User: The target is a Fur family transcriptional regulator from Marinobacter.

Target sequence: MDKLTANQRRVLEVLQQADAPLGAYAILKETGFRGATQVYRALDRLGDLGFVRKLESLNSFIACSDRGKASPAAFLICDQCGWIREFVDAREIAELQASLGQSDFQVVRAVVELHGICSSCAGRKTHAEKVSTSNRSRQV

Starting nanobody, numbered sequentially: EVKLVESGGGLVQPGGSLRLSCAASGSGFSFAIMGWYRQTPGKQRDLVADITSFGITNYGDSVKGRFTISRDNTKNTVYLQMNSLKPEDTAVYYCYGRKPLGGEYWGQGTQVTVSS

This is the structural model for those sequences.
């Protein structure tokens, strides 16, 4: 069982209680730390220990669902509302890594983030918006 | 615990206006979606309007052009400006919110009555 410092525990608690990924500035605000350096140091240690993961495409952090052991994880991210779902157990990712280990390349870290539109947001578009060919989804 | 608190409901004459507000208490974190549903007795809740944290709006067909939703992410507050109100708009209006990591929240509702 890993021992966490008070600062590391406070950051982890903030992320565990958040129903959202948080950037470092939001974590700073919620913890009340005097400076961002304390937040980044805690995030680095929590990441090394497998308690926290960075969502690279969002420049944000979440608490991992599987404490103490970093499992490869894929994330589904809705670009219209920011809804996020942790996707999958790690077996498919581990199989890819094992396949690459038979080559001259050793995988040490994998990041899988899939951006799209959740069913809730897809169901809200009007007929006119569905006909539009523009990624600027403002109107017909 | 996160709670959604509505305000601004009441009685208004047809053609009048009301502004509803809904503030999240107990959490400073942004919602992925905030919005409003309404319900008349014996019917399911119908979407009135919602707005994502990125400002993307969606409106029920019966309120397009008359209602405007907006939000203040720094206050976790959503607003519904209701213009040109009709008797058919009479309902209990519920604030709704969904967090990015799954949680769904409902307010207790505020009555809007449009009557002569």
């Amino acid at each position: 069982m890993d021992k966490l410092t008070a600062n590391q525990r406070r950051v982890l608690e903030v992320l565990q209680q958040a129903d959202a990924p948080l950037g470092a500035y939001a974590i700073l605000k919620e913890t009340g730390f005097r400076g961002a350096t304390q937040v980044y140091r805690a995030l680095d240690r929590l990441g090394d220990l497998g308690f926290v993961r960075k969502l690279e495409s969002l420049n944000s952090f979440i608490a991992c669902s599987d404490r103490g052991k970093a499992s490869p994880a894929a994330f589904l991210i809705c670009d219209q509302c920011g809804w996020i779902r942790e996707f999958v157990d790690a077996r498919e990712i581990a199989e890819l890594q094992a396949s690459l280990g038979q080559s001259d390349f050793q995988v040490v870290r994998a990041v899988v983030e899939l951006h799209g539109i959740c069913s809730s947001c897809a169901g809200r578009k009007t007929h006119a918006e569905k006909v539009s060919t523009s990624n600027r989804s403002r109107q017909v | 615990e996160v709670k959604l608190v509505e305000s601004g409901g009441g009685l208004v004459q047809p053609g009048g206006s009301l502004r509803l507000s809904c503030a999240a208490s107990g959490s400073g974190f942004s919602f992925a979606i905030m919005g409003w549903y309404r319900q008349t007795p014996g019917k399911q809740r119908d979407l009135v309007a919602d707005i994502t944290s990125f400002g993307i709006t969606n409106y029920g067909d019966s309120v397009k052009g008359r209602f405007t939703i907006s939000r203040d992410n720094t206050k976790n507050t959503v607003y519904l400006q209701m213009n040109s109100l009709k008797p058919e708009d009479t309902a209990v209006y519920y604030c709704y919110g969904r967090k990015p990591l799954g949680g769904e929240y409902w307010g207790q509702g505020t009555q809007v009555t449009v009557s002569s």

Model: All structures and effects here are predictions, with no binding measurements behind them.

User: The first round makes the nanobody replacements D50→E, R98→Y and K99→H. D50 forms a salt bridge with target R124, while R98 and K99 rest against target W83 and D19. What happens?

Model: The modelled interface deteriorates, so the start remains the reference. No reliable pose emerges, though losing positive charge near target D19 may contribute.

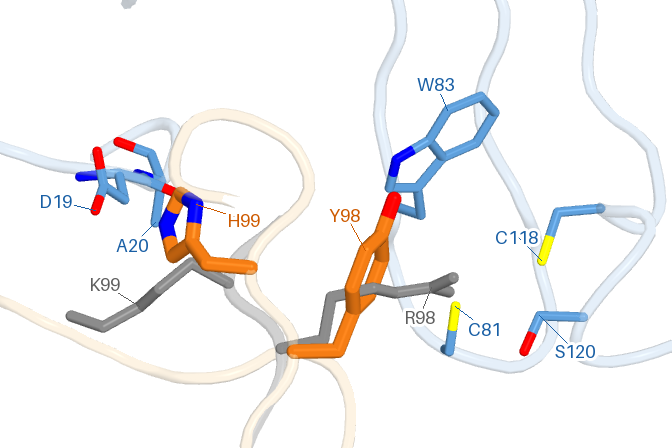
R98→Y and K99→H overlaid on the earlier pose near target D19 and W83, with old side chains gray, new ones orange and target residues blue. In every panel, a dashed line is a polar contact in that particular model; the text goes by what most predictions agree on, which may be fewer bonds.

User: What about T57→D and R98→K? T57 has no stable contact, and R98 leans on target W83.

Model: This is a better predicted binder and becomes the reference. K98 still meets W83, and D57 grazes target R124, R138 and V140. An acid may suit that basic neighborhood, but either replacement could be responsible.

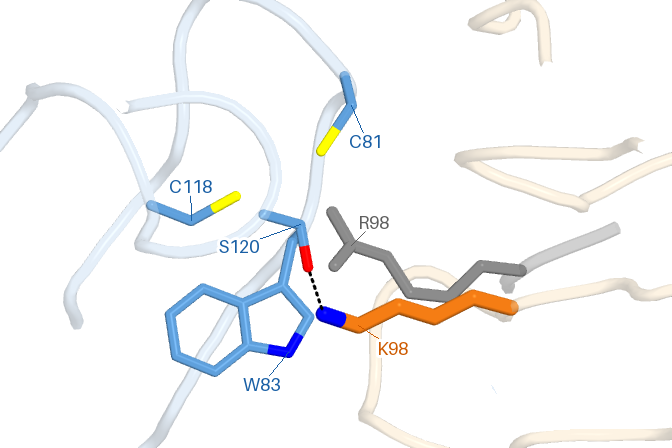
R98→K beside target C81 and W83.

User: Next come T52→N, Y59→F and G102→L. T52 touches target Q80 and C81, hydrogen-bonding to the Q80 backbone. Y59 contacts target V140, and G102 brushes target W83.

Model: Predicted affinity is much lower. Without a credible pose, the cause stays unclear.

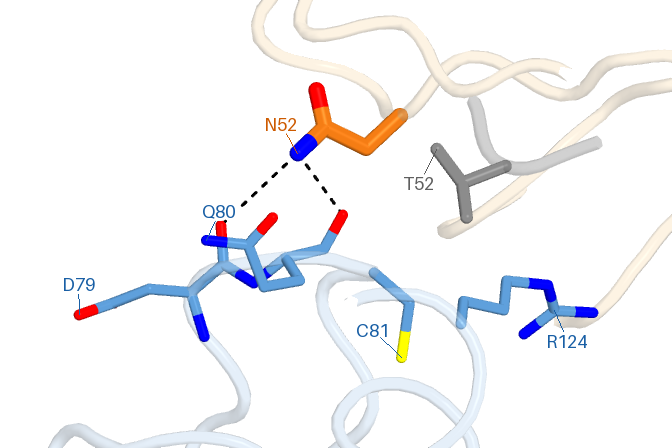
T52→N near target Q80, C81 and R124.

User: And I33→V, F54→K and I56→A? I33 touches target C81, F54 covers target D79 to C81, and I56 meets target Q80.

Model: The modelled interface improves, making this the reference. K54 hydrogen-bonds to the target's D79 backbone, V33 meets target R124, and A56 meets target R124 and T126. Binder G55 and D57 gain backbone hydrogen bonds to target K130 and K125, respectively, and D57 forms a salt bridge with K130. Less bulk may let CDR2 settle closer.

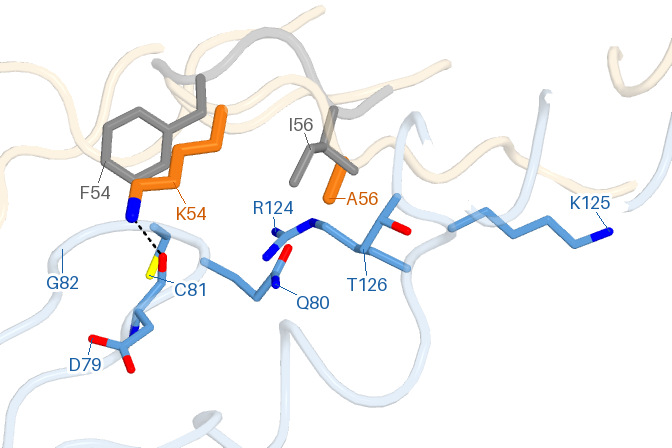
F54→K and I56→A among target D79, Q80, R124 and T126.

User: How do G26→Y and T52→I fare? G26 has no lasting contact. T52 bonds to the target's Q80 backbone and now also touches target R124.

Model: They are expected to reduce affinity. Y26 reaches target E30 and I52 adds target C121, but the Q80 bond disappears, as do the binder's links to target K125 and K130. The larger isoleucine may displace CDR2.

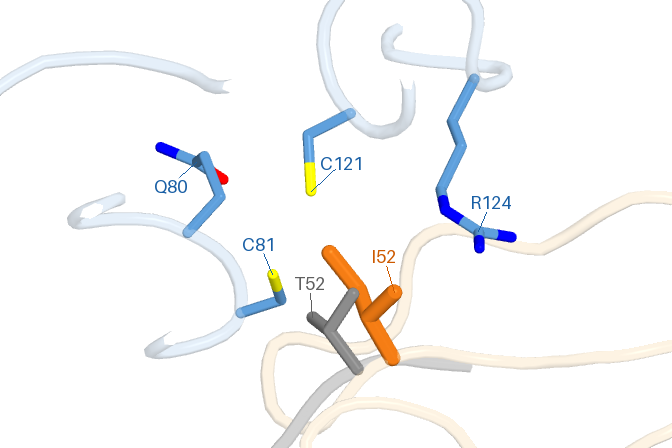
T52→I beside target Q80, C81, C121 and R124.

User: Consider A32→N and D57→T. A32 sits against target C81, while D57 holds target K125 and K130.

Model: The pair is predicted to be deleterious. N32 bonds to the C81 backbone and T57 keeps the K125 backbone bond, but K130 loses its salt bridge and its bond to binder G55. The missing charge is a plausible cause.

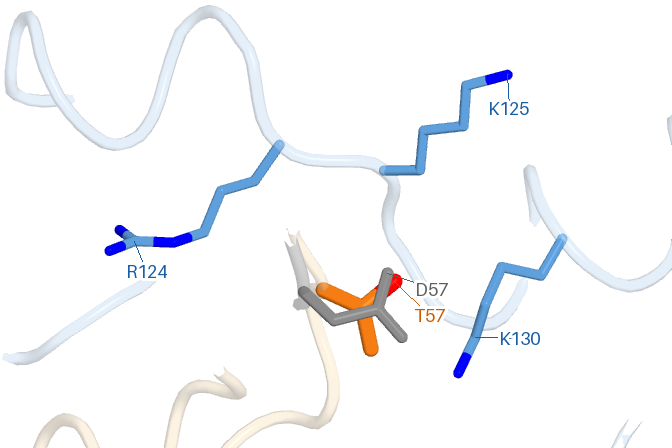
D57→T near target K125 and K130.

User: What of T52→V with G103→P? T52 bonds to target Q80, and the G103 backbone to target D19.

Model: The modelled interface deteriorates sharply. Both bonds vanish, as does one from binder K99 to target A18, although binder S53 and K54 gain bonds to Q80. V52 touches target C121, and P103 still meets D19. Valine lacks a hydroxyl and proline a backbone NH, and either absence could matter.

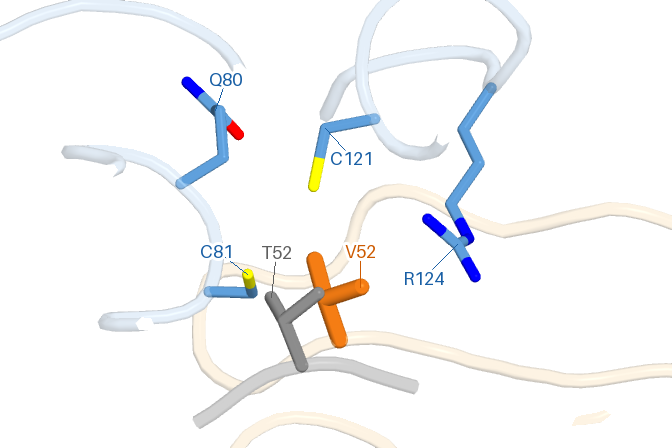
T52→V near target Q80, C81 and C121.

User: Now S27→T, T52→H and N58→H. S27 skims target E30, T52 lies against target Q80, C81 and R124, and N58 also touches R124.

Model: This is a far poorer predicted binder, with no dependable pose. The histidine rings may crowd R124.

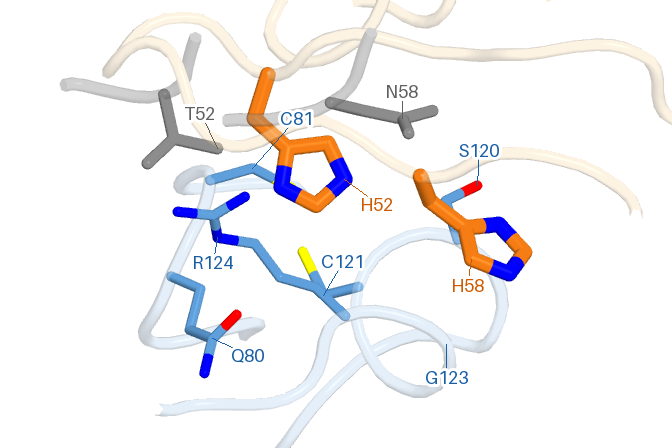
T52→H and N58→H around target C81 and R124.

User: Suppose S27→T comes with S30→N. These serines only graze target E30 and A20, respectively.

Model: The combination is predicted to be neutral, and the reference stands. T27 still skims E30, while N30 has no consistent contact. Both positions seem peripheral, which points toward the histidines in the previous round.

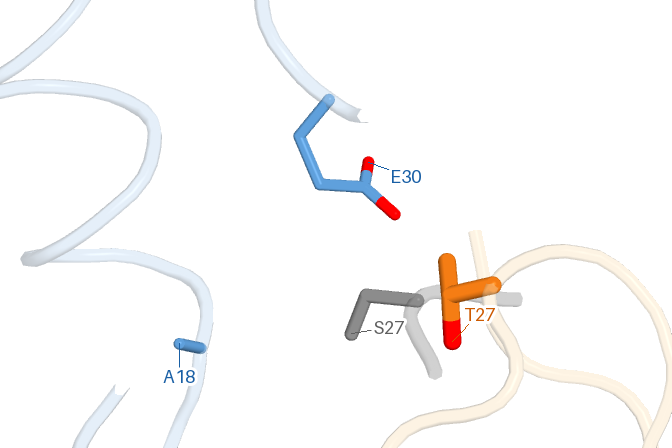
S27→T near target A18 and E30.

User: What about G55→P and N58→S? The G55 backbone bonds to target K130, and N58 rests on target R124.

Model: Predicted affinity is lower. Binder P55 and D57 bond to target H127, but the K130 contacts and binder T52's bond to target Q80 are lost, and S58 hardly reaches R124. Proline's rigidity may reshape the loop.

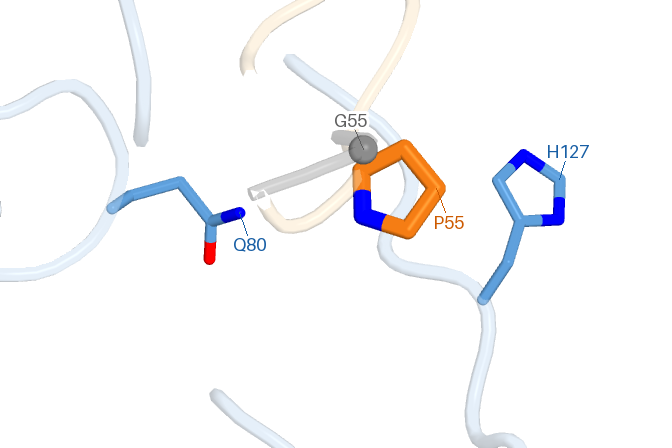
G55→P with target Q80 and H127.

User: Take D50→T, K54→L and D57→N. The aspartates pair with target R124 and K130, and K54 bonds to target D79.

Model: These are expected to reduce affinity greatly. No trustworthy pose results, plausibly because neither salt bridge can form.

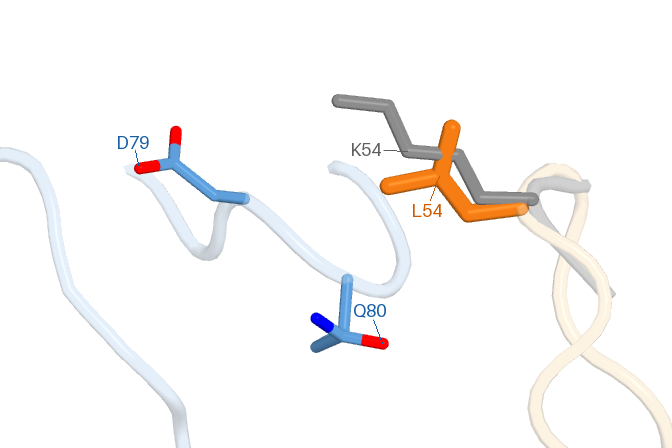
K54→L overlaid on the earlier pose beside target D79 and Q80.

User: And S30→N, A32→G and T52→R? S30 brushes target A20, A32 touches target C81, and T52 sits by target Q80, C81 and R124.

Model: The modelled interface deteriorates severely, leaving no convincing pose. Arginine would bring bulk and like charge beside R124, though G32 may also contribute.

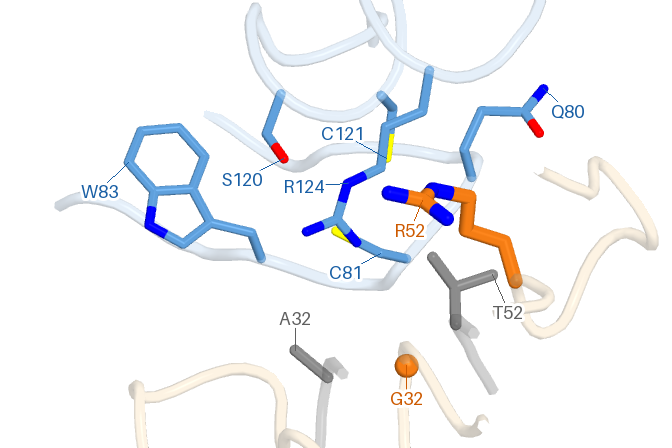
T52→R and A32→G near target C81, W83 and R124.

User: How about S27→G, D57→L and G102→Y? S27 and G102 lightly touch target E30 and D19, while D57 engages target K125 and K130.

Model: Predicted affinity is far lower, and the pose is unresolved. Leucine cannot pair with K130, but threonine at 57 retained a pose, so more than charge is probably involved.

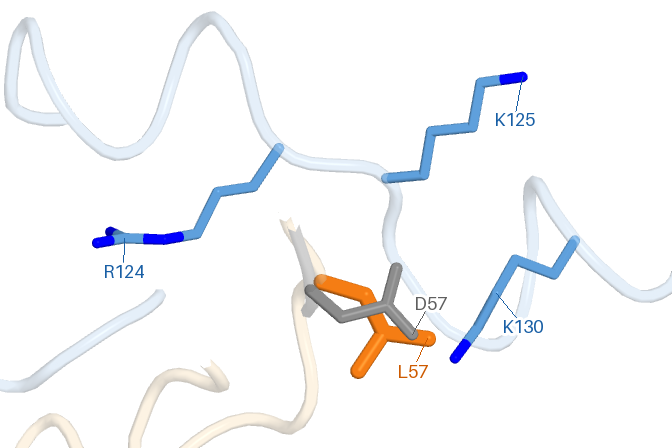
D57→L overlaid on the earlier pose near target K125 and K130.

User: Then A32→Y, N58→V and L101→F? A32 meets target C81, and N58 target R124. L101 nestles against target A20, I62 and I84, sharing a backbone bond with target D19.

Model: The set is predicted to be strongly deleterious. No pose is reliable, though the aromatic rings may be too large.

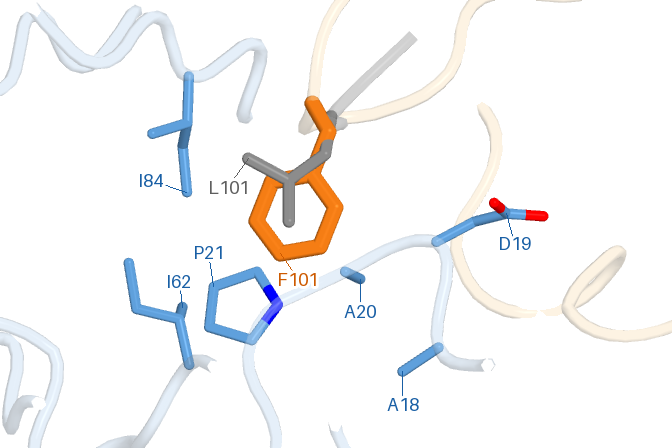
L101→F among target D19, A20, I62 and I84.

User: What follows from A32→I, N58→A and G103→R? The old residues contact target C81, R124 and D19, respectively.

Model: Affinity is expected to be enhanced, and this becomes the reference. I32 spans target C81, G82 and W83, A58 keeps R124, and R103 lies against D19. Binder L101 adds target P21. Broader nonpolar packing may outweigh the lost hydrogen bonds from binder T52, K99 and position 103.

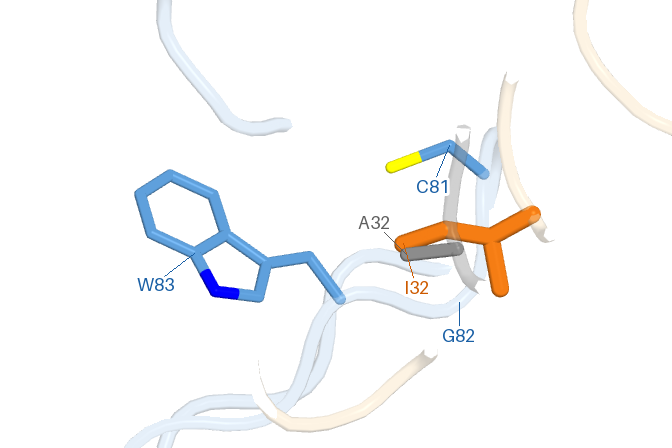
A32→I against target C81, G82 and W83.

User: Which design is best overall?

Model: That latest one, carrying T57→D, R98→K, I33→V, F54→K, I56→A, A32→I, N58→A and G103→R. It is a far better predicted binder than the start, with moderate confidence in its interface.

Final sequence: EVKLVESGGGLVQPGGSLRLSCAASGSGFSFIVMGWYRQTPGKQRDLVADITSKGADAYGDSVKGRFTISRDNTKNTVYLQMNSLKPEDTAVYYCYGKKPLGREYWGQGTQVTVSS

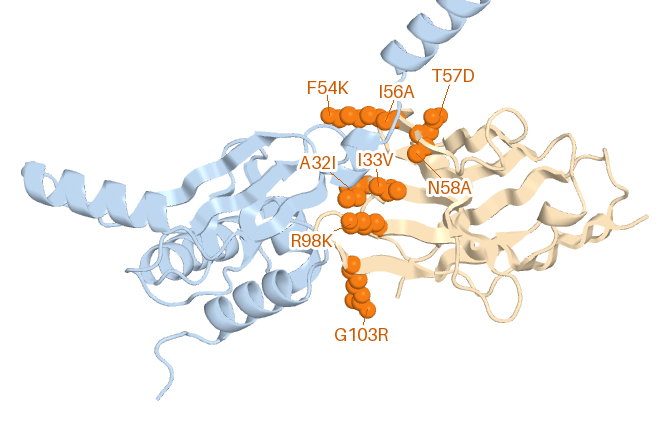
The final complex, with the target pale blue, the binder pale orange and replaced side chains as orange spheres.

User: What does this target want from a binder?

Model: The predictions favor acids at binder positions 50 and 57, facing target R124 and K130. Around them they favor a compact CDR2, with T52, G55 and alanines at 56 and 58, plus K54 reaching target D79.

Binder I32 and K98 cover target W83. P100 and L101 supply nonpolar packing and backbone bonds to target I84 and D19, with K99, R103 and Y105 also meeting D19.

The predictions argue against removing those acids, proline at 55 or 103, aromatics at 32 or 101, and replacing T52, where every variant fares worse. Since replacements always come in groups, each individual preference remains an inference.